Engineer: The target is a bacterial glyoxalase, or possibly one domain of it, and the binder is a nanobody.

Target: MIAGLHHVQITIPTGTEEEAINFYCNCLQLSLEPRPDSLADRGGFWLNAGDRNIHVGVEDGINRHASKAHVAYRVFNLETCRKQLESQQVETLAGVSIPGVKRLECRDPFGNRVELVEDPRMG

Starting nanobody: QVQLQESGGGLVQAGGSLRLSCAASERLSDKYSVGWFRQAPGREREFLAQITLRGGIPYYAESVKDRTTISRDNAKNTVYLEMNNLNADDTGIYFCAASQRLYTDRPEKYDYWGQGTQVTVSS

Predicted complex (target, then binder):
């Protein structure tokens, strides 16, 4: 039976790894996660998102802006994240209000939807 | 063969800053990234930062990101490392290195290495 979430995968277009690292690592402050040498010749990379990894694969021909699929990331302080995103000219949206939940949405440079949710337990 | 040469080391007072240069003997392909490592006496080499030559996208080790800047000048075939607020723990030999990996903090994945420049932080 399923014991929990192990990792998630998102995709980016071929040849856009620098832009993705700039967004996810420099803007969102995730860390790169080393991949096994057996994957060294493939495009993409792995990210450490705290308790789980994100696998960033390469995929062309996808209309990411049209998709509802996304990853929601837990953050320590939503307002700090909003200011960081806005300082990098990333548009943020409040999204649908959920009682007791502080959240926002944005898009990565390729159209992937990104949700940020403040989680007080992270501290 | 490409040769890397660090410069700008020496004696620095605690609380001061350093600026190191890494000059390549000839233009590296824009597929390369240039990283900085340091090695304190009796310790293993520690990754500090990497910058891509194509897009100039930096990536920093968490331990130093708040006081470190890596930059590049492709016209001069030179990469720079600036670090502020130095303390005794920053004493060591600083190396630049080049890799075809977009990101790696593993020294064995770097193809070319400089000989190193000594930085000594005194009170």
């Amino acid at each position: 039976m399923i014991a929990g979430l192990h990792h998630v995968q998102i995709t980016i277009p071929t040849g856009t790894e620098e832009e993705a690292i700039n967004f996810y690592c420099n803007c969102l402050q995730l860390s790169l996660e080393p991949r096994p040498d057996s994957l060294a010749d493939r495009g993409g990379f792995w990210l450490n998102a705290g308790d789980r990894n994100i696998h960033v694969g390469v995929e062309d021909g996808i209309n990411r802006h049209a998709s509802k699929a996304h990853v929601a990331y837990r953050v320590f302080n939503l307002e700090t994240c909003r200011k960081q995103l806005e300082s990098q000219q990333v548009e943020t949206l409040a999204g649908v209000s959920i009682p007791g939940v502080k959240r926002l949405e944005c898009r990565d440079p390729f159209g992937n939807r990104v949700e940020l949710v403040e989680d007080p337990r992270m501290g | 063969q490409v040769q890397l040469q660090e410069s700008g080391g020496g004696l620095v007072q605690a609380g001061g800053s350093l600026r190191l240069s890494c000059a390549a003997s000839e233009r590296l392909s824009d597929k390369y990234s240039v990283g900085w490592f340091r090695q304190a006496p009796g310790r293993e080499r520690e990754f500090l930062a990497q910058i891509t030559l194509r897009g100039g996208i930096p990536y920093y080790a968490e331990s130093v990101k708040d006081r470190t800047t890596i930059s590049r000048d492709n016209a001069k075939n030179t990469v720079y490392l600036e670090m502020n607020n130095l303390n005794a723990d920053d004493t060591g030999i600083y190396f630049c290195a080049a890799s075809q990996r977009l990101y790696t903090d593993r020294p064995e994945k770097y193809d070319y290495w400089g000989q190193g420049t000594q930085v000594t932080v005194s009170s």

Where is the site?

Analyst: It spans target helix residues including E17, E18, I21, N22, N26 and D37, loop residues such as L32, and F45 on a strand. Numbering runs sequentially along each chain, not by an antibody scheme. All structures and effects on binding are computed, and none is measured.

Engineer: The starting design is our incumbent. Which way does affinity move with G to R at position 55 and P to S at position 58, both in CDR2?

Analyst: Sharply downward, by prediction. In the incumbent, the backbones of G55 and P58 hydrogen-bond to target E18 and N26 respectively. The candidate has no reliable pose. Glycine and proline both shape backbones, so either change might distort the loop.

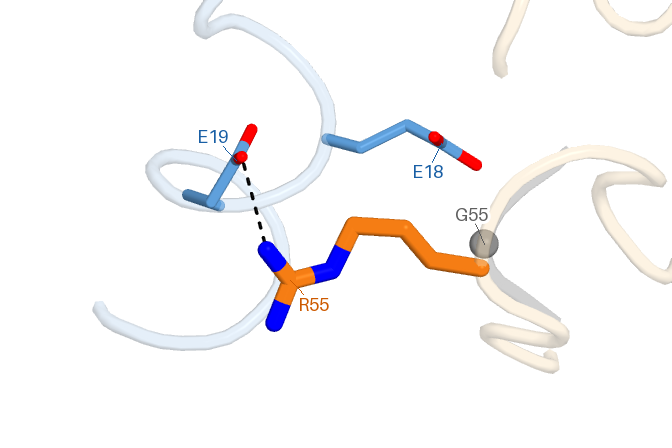
G to R at position 55 near target E18 and E19, with old side chains gray, new ones orange and target residues blue. In every panel, a dashed line is a polar contact in that particular model; the text follows the consensus of the predictions, so the two can differ.

Engineer: Which binds more tightly, the incumbent or a candidate with Y to I at position 59 in CDR2?

Analyst: Neither; they look equivalent in the model. Y59 rests against target C25 and L32 and hydrogen-bonds to the L32 backbone. Isoleucine gives up that bond and packs against I21 and L32, so hydrophobic contact may be enough here. Tyrosine stays.

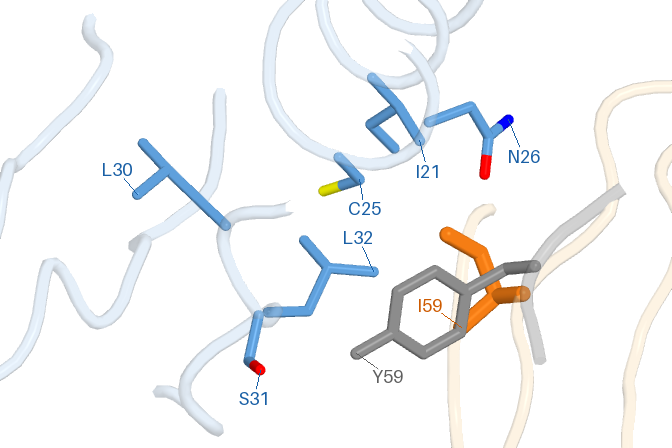
Y to I at position 59 beside target I21, C25 and L32.

Engineer: Would L to I at position 102, in CDR3, make it bind less well?

Analyst: No, it is expected to bind about as well. Leucine lies against target E17, E18 and I21, while its isomer reaches only the glutamates. The I21 contact seems dispensable from this position. Leucine stays.

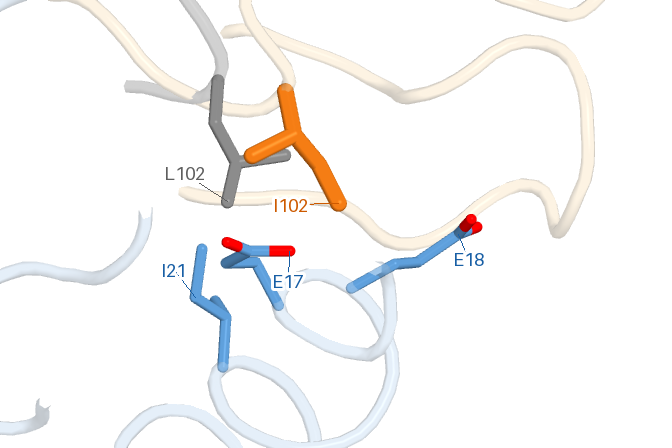
L to I at position 102 with target E17, E18 and I21.

Engineer: What is the impact of G to R at both positions 55 and 56?

Analyst: Predicted binding strength falls steeply. G55 makes its backbone bond to target E18, and G56 only grazes that residue. With the arginines, the model cannot settle on a pose. Positive charge might seem suited to a glutamate, but this turn may need glycine's small size or backbone freedom.

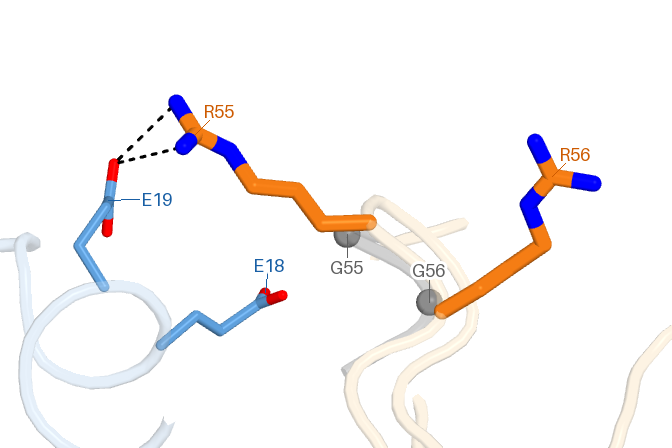
G to R at positions 55 and 56 near target E18 and E19.

Engineer: Does Y to D at position 59 affect binding?

Analyst: It seems to: predicted binding weakens greatly. The packing of tyrosine against target C25 and L32 gives way to an uncertain pose. Since isoleucine is tolerated, the likely trouble is a short, charged group on a hydrophobic patch.

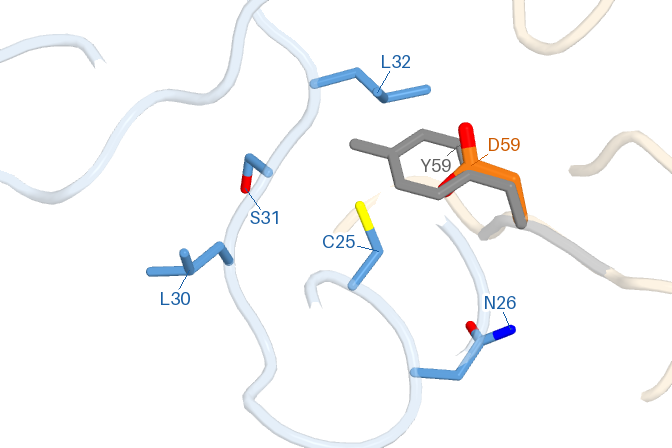
Y to D at position 59, overlaid on the earlier pose, near target C25 and L32.

Engineer: How does affinity shift with T to P at position 52 in CDR2?

Analyst: It likely drops a long way. T52 both hydrogen-bonds to target E18 and packs against it, whereas the candidate finds no convincing placement. Proline cannot donate a hydrogen bond and may also bend the backbone.

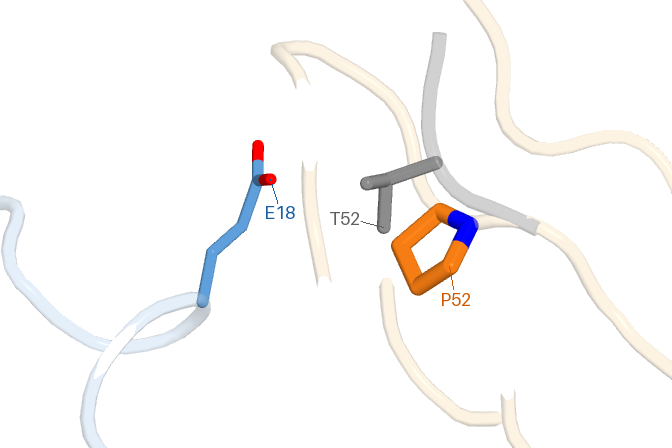
T to P at position 52, overlaid on the earlier pose, beside target E18.

Engineer: Compare the incumbent with a candidate carrying R to Y at position 101 and Y to S at position 103, both in CDR3.

Analyst: The incumbent is predicted to bind more tightly. Its R101 just brushes target A40, and Y103 sits against L32. The candidate's pose is unreliable. Serine may offer too little hydrophobic surface, though the two changes cannot be separated.

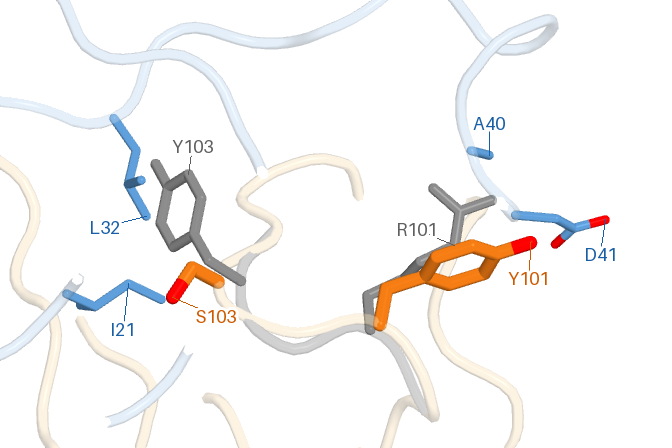
R to Y at position 101 and Y to S at position 103, with target I21, L32, A40 and D41.

Engineer: Would R to K at position 54 with G to E at position 55 bind less well?

Analyst: Yes, far less well in the model. R54 packs against target E18 and forms a salt bridge with it, next to the backbone bond from G55. No dependable pose emerges. Lysine keeps the charge but not arginine's shape, and glutamate could repel E18; either may matter.

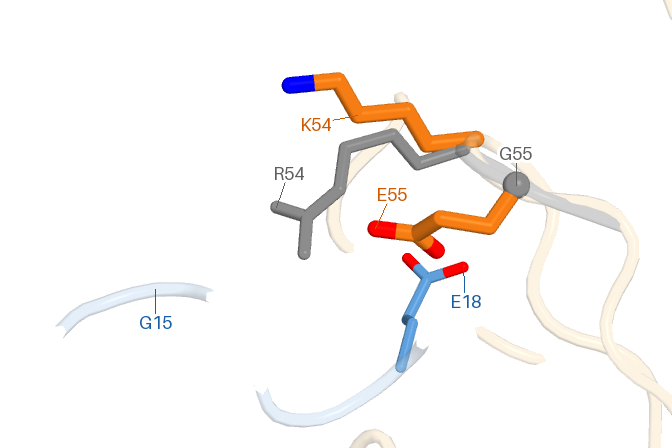
R to K at position 54 and G to E at position 55, overlaid on the earlier pose, near target G15 and E18.

Engineer: What does R to K at position 101 do to binding strength?

Analyst: Predicted strength is essentially unaffected. Arginine hardly reaches target A40, while lysine forms a salt bridge with D41. Binder Y59, E62 and Y103 gain contacts with target I21, S31 and E18 respectively, and R54 loses its packing against E18. The new contacts bring no evident net gain, so the incumbent stays.

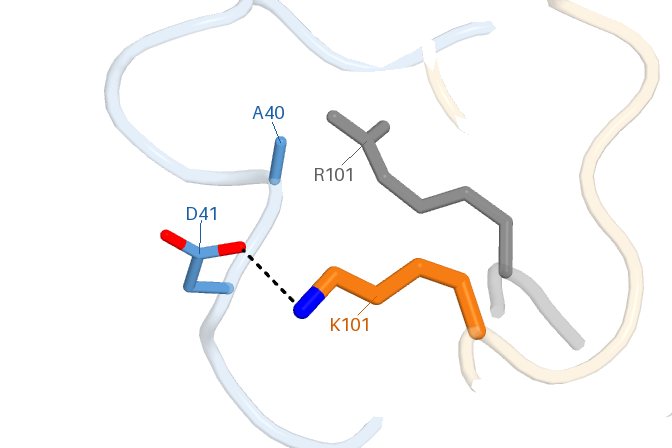
R to K at position 101 beside target A40 and D41.

Engineer: Does R to I at position 54 make a difference?

Analyst: Apparently so: modelled binding is much weaker, with no trustworthy pose. Isoleucine cannot replace the salt bridge to target E18, which suggests that this charge pairing helps anchor the loop.

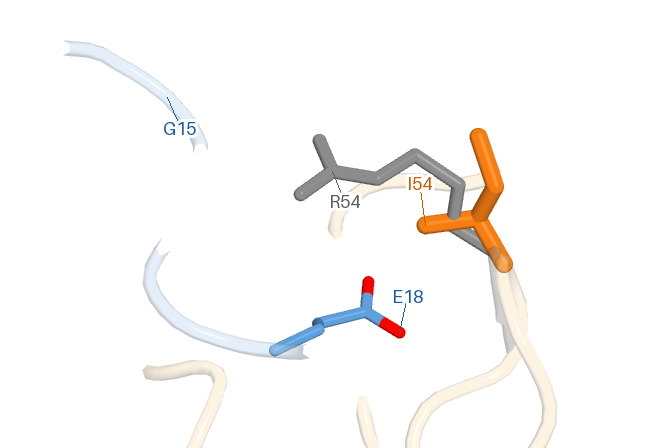
R to I at position 54, overlaid on the earlier pose, near target G15 and E18.

Engineer: Predict the direction for G to D at position 55 with Y to W at position 103.

Analyst: Downward; affinity likely drops heavily. The incumbent has G55 bonded to target E18 and Y103 against L32, but the candidate cannot be placed with confidence. Aspartate may repel E18, or tryptophan may be too bulky.

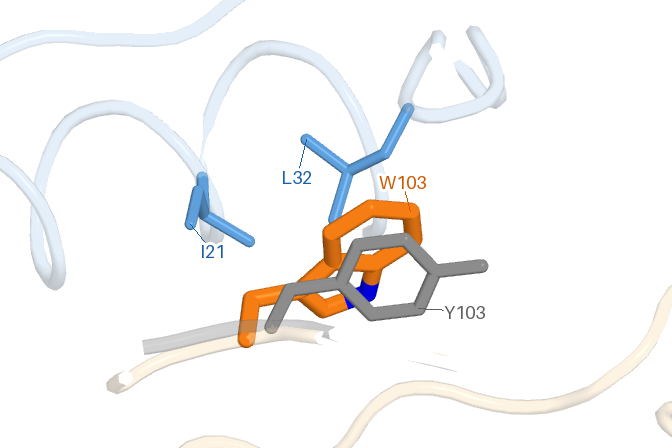
Y to W at position 103, overlaid on the earlier pose, with target I21 and L32.

Engineer: Which binds more tightly, the incumbent or a candidate with Y to V at position 103 and D to L at position 105?

Analyst: The candidate, by prediction, and it becomes the incumbent. Y103 packs against target L32, whereas valine reaches I21, L32 and F45. D105 has no lasting contact, whereas leucine meets L32. Together they probably cover the hydrophobic patch better, even though binder E108 now lies near the similarly charged target D37.

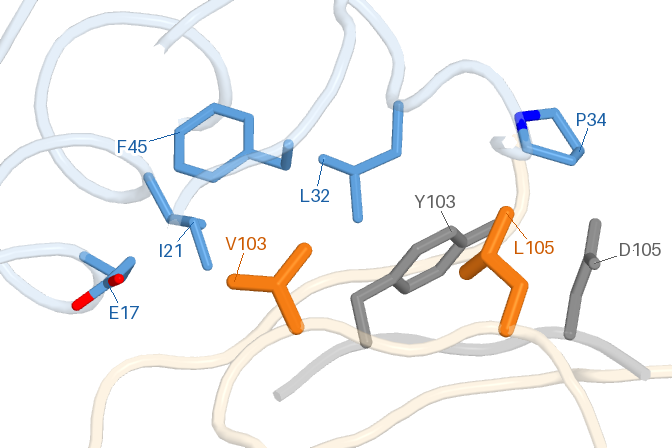
Y to V at position 103 and D to L at position 105, with target I21, L32 and F45.

Engineer: Would Y to W at position 59 with E to K at position 108 bind less well than this incumbent?

Analyst: Yes, it is predicted to bind much less well. Y59 now packs against target I21, C25 and L32 and keeps its hydrogen bond. Lysine should remove the repulsion between E108 and target D37, yet the pose becomes uncertain. Tryptophan may crowd the patch, but neither change is isolated.

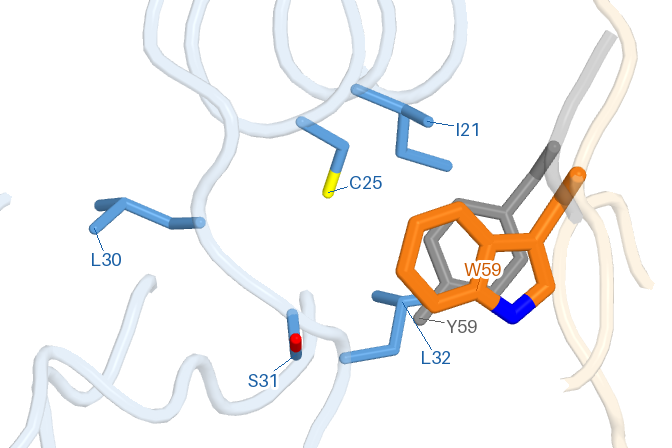
Y to W at position 59 with target I21, C25 and L32.

Engineer: What is the impact of T to K at position 52?

Analyst: Computed binding strength decreases greatly. Threonine fits against target E18 and hydrogen-bonds to it; lysine yields no credible pose despite its complementary charge. Taken with the proline result, this suggests a need for a compact hydrogen-bond donor.

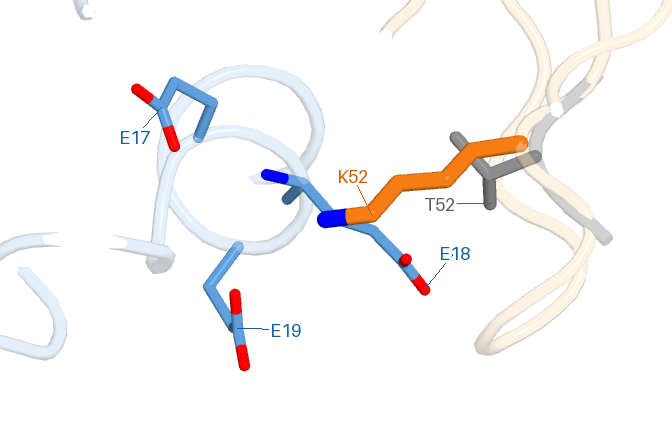
T to K at position 52, overlaid on the earlier pose, near target E17, E18 and E19.

Engineer: Does R to D at position 101 affect binding?

Analyst: It seems to: predicted binding improves, and this becomes the incumbent. R101 by now hydrogen-bonds to the backbone of target A40 and packs against D41, while aspartate makes no persistent contact. The contacts do not explain the gain; an effect on the shape of CDR3 is only a guess.

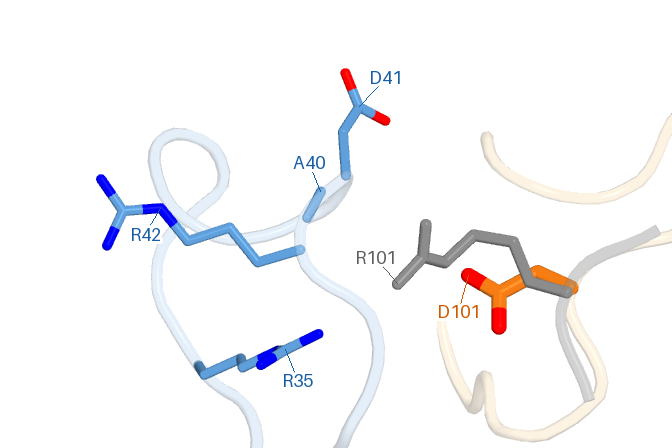
R to D at position 101 with target R35, A40, D41 and R42.

Engineer: Which way does L to P at position 105 shift affinity?

Analyst: Upward; affinity likely rises, and the change is carried forward. Leucine and proline both rest against target L32, so the contacts give no clear reason. Proline may stiffen CDR3 in a suitable shape while keeping a nonpolar surface.

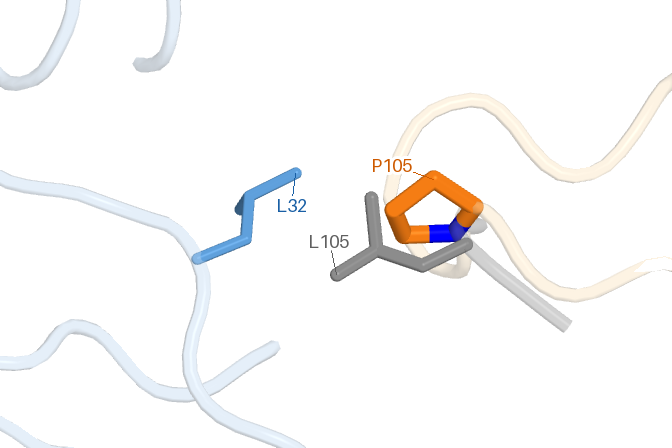
L to P at position 105 beside target L32.

Engineer: Compare the incumbent with R to K at position 54 plus K to L at position 109, in CDR3.

Analyst: The incumbent is expected to bind far more tightly. R54 now forms salt bridges with target E18 and E19, and K109 with D37. In the candidate, K54 only skims E18 and L109 only skims D37. Losing these pairings plausibly explains the drop, though each change's share is unknown.

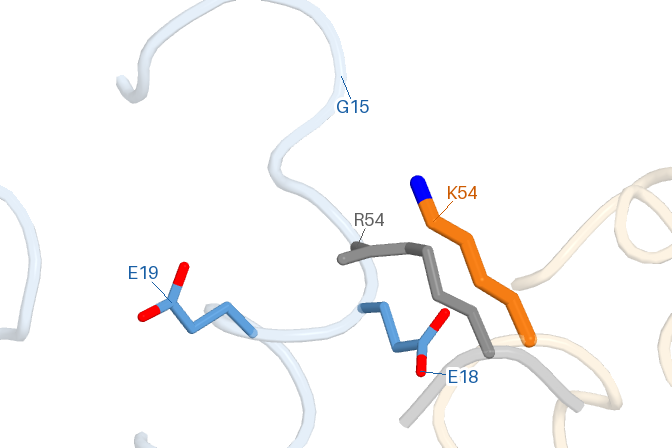
R to K at position 54 with target G15, E18 and E19.

Engineer: Would I to N at position 57, in CDR2, bind less well?

Analyst: Yes, far less well by prediction. Isoleucine packs against target E18 and N22, and asparagine leaves the pose unresolved. Those neighbours are polar, but their carbon portions probably favor a branched hydrophobic partner.

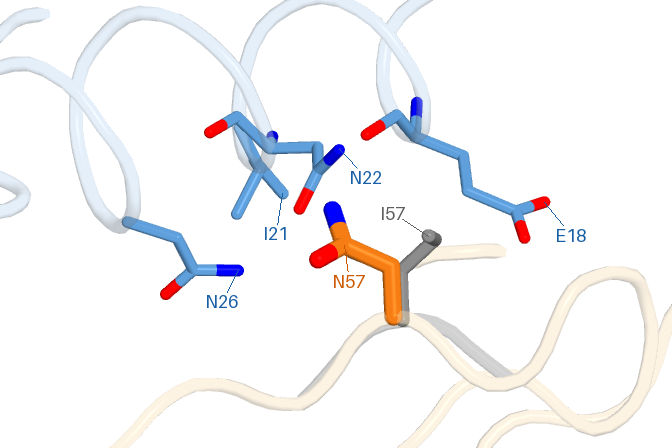
I to N at position 57, overlaid on the earlier pose, near target E18 and N22.

Engineer: Which design is best overall?

Analyst: The one with D101, V103 and P105. It is predicted to bind far better than the start, with a confidently modelled interface.

Final nanobody: QVQLQESGGGLVQAGGSLRLSCAASERLSDKYSVGWFRQAPGREREFLAQITLRGGIPYYAESVKDRTTISRDNAKNTVYLEMNNLNADDTGIYFCAASQDLVTPRPEKYDYWGQGTQVTVSS

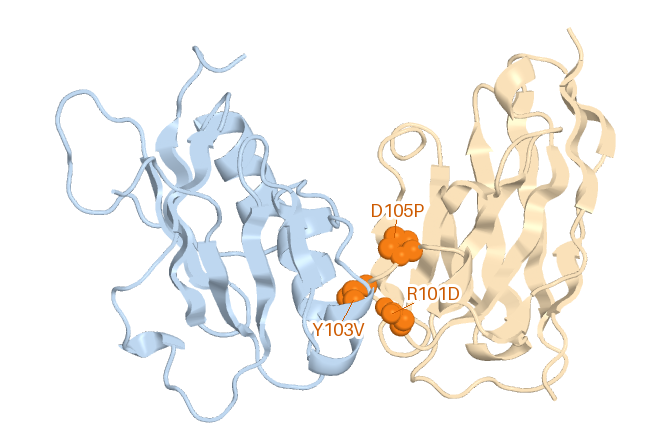
The final complex, with the target pale blue, the binder pale orange and side chains that differ from the start as orange spheres.

Engineer: What does this target want from a binder?

Analyst: The predictions favor a close CDR2 fit around target E18: a small hydrogen-bond donor at binder position 52, arginine at 54 reaching E18 and E19, glycine at 55 and a hydrophobic side chain at 57. P58 adds a backbone bond to target N26. Glycine's importance is inferred, since it is only ever replaced alongside another change.

On the target's hydrophobic patch of I21, L32 and F45, they favor tyrosine or isoleucine at binder position 59, valine at 103 and proline at 105. Binder R106 and K109 supply positive charge for target D37, and position 101 does best as aspartate, without steady contact.

They disfavor aspartate at 59, asparagine at 57, loss of the arginine at 54, and long or charged replacements at 52 and 55, even when the charge looks complementary.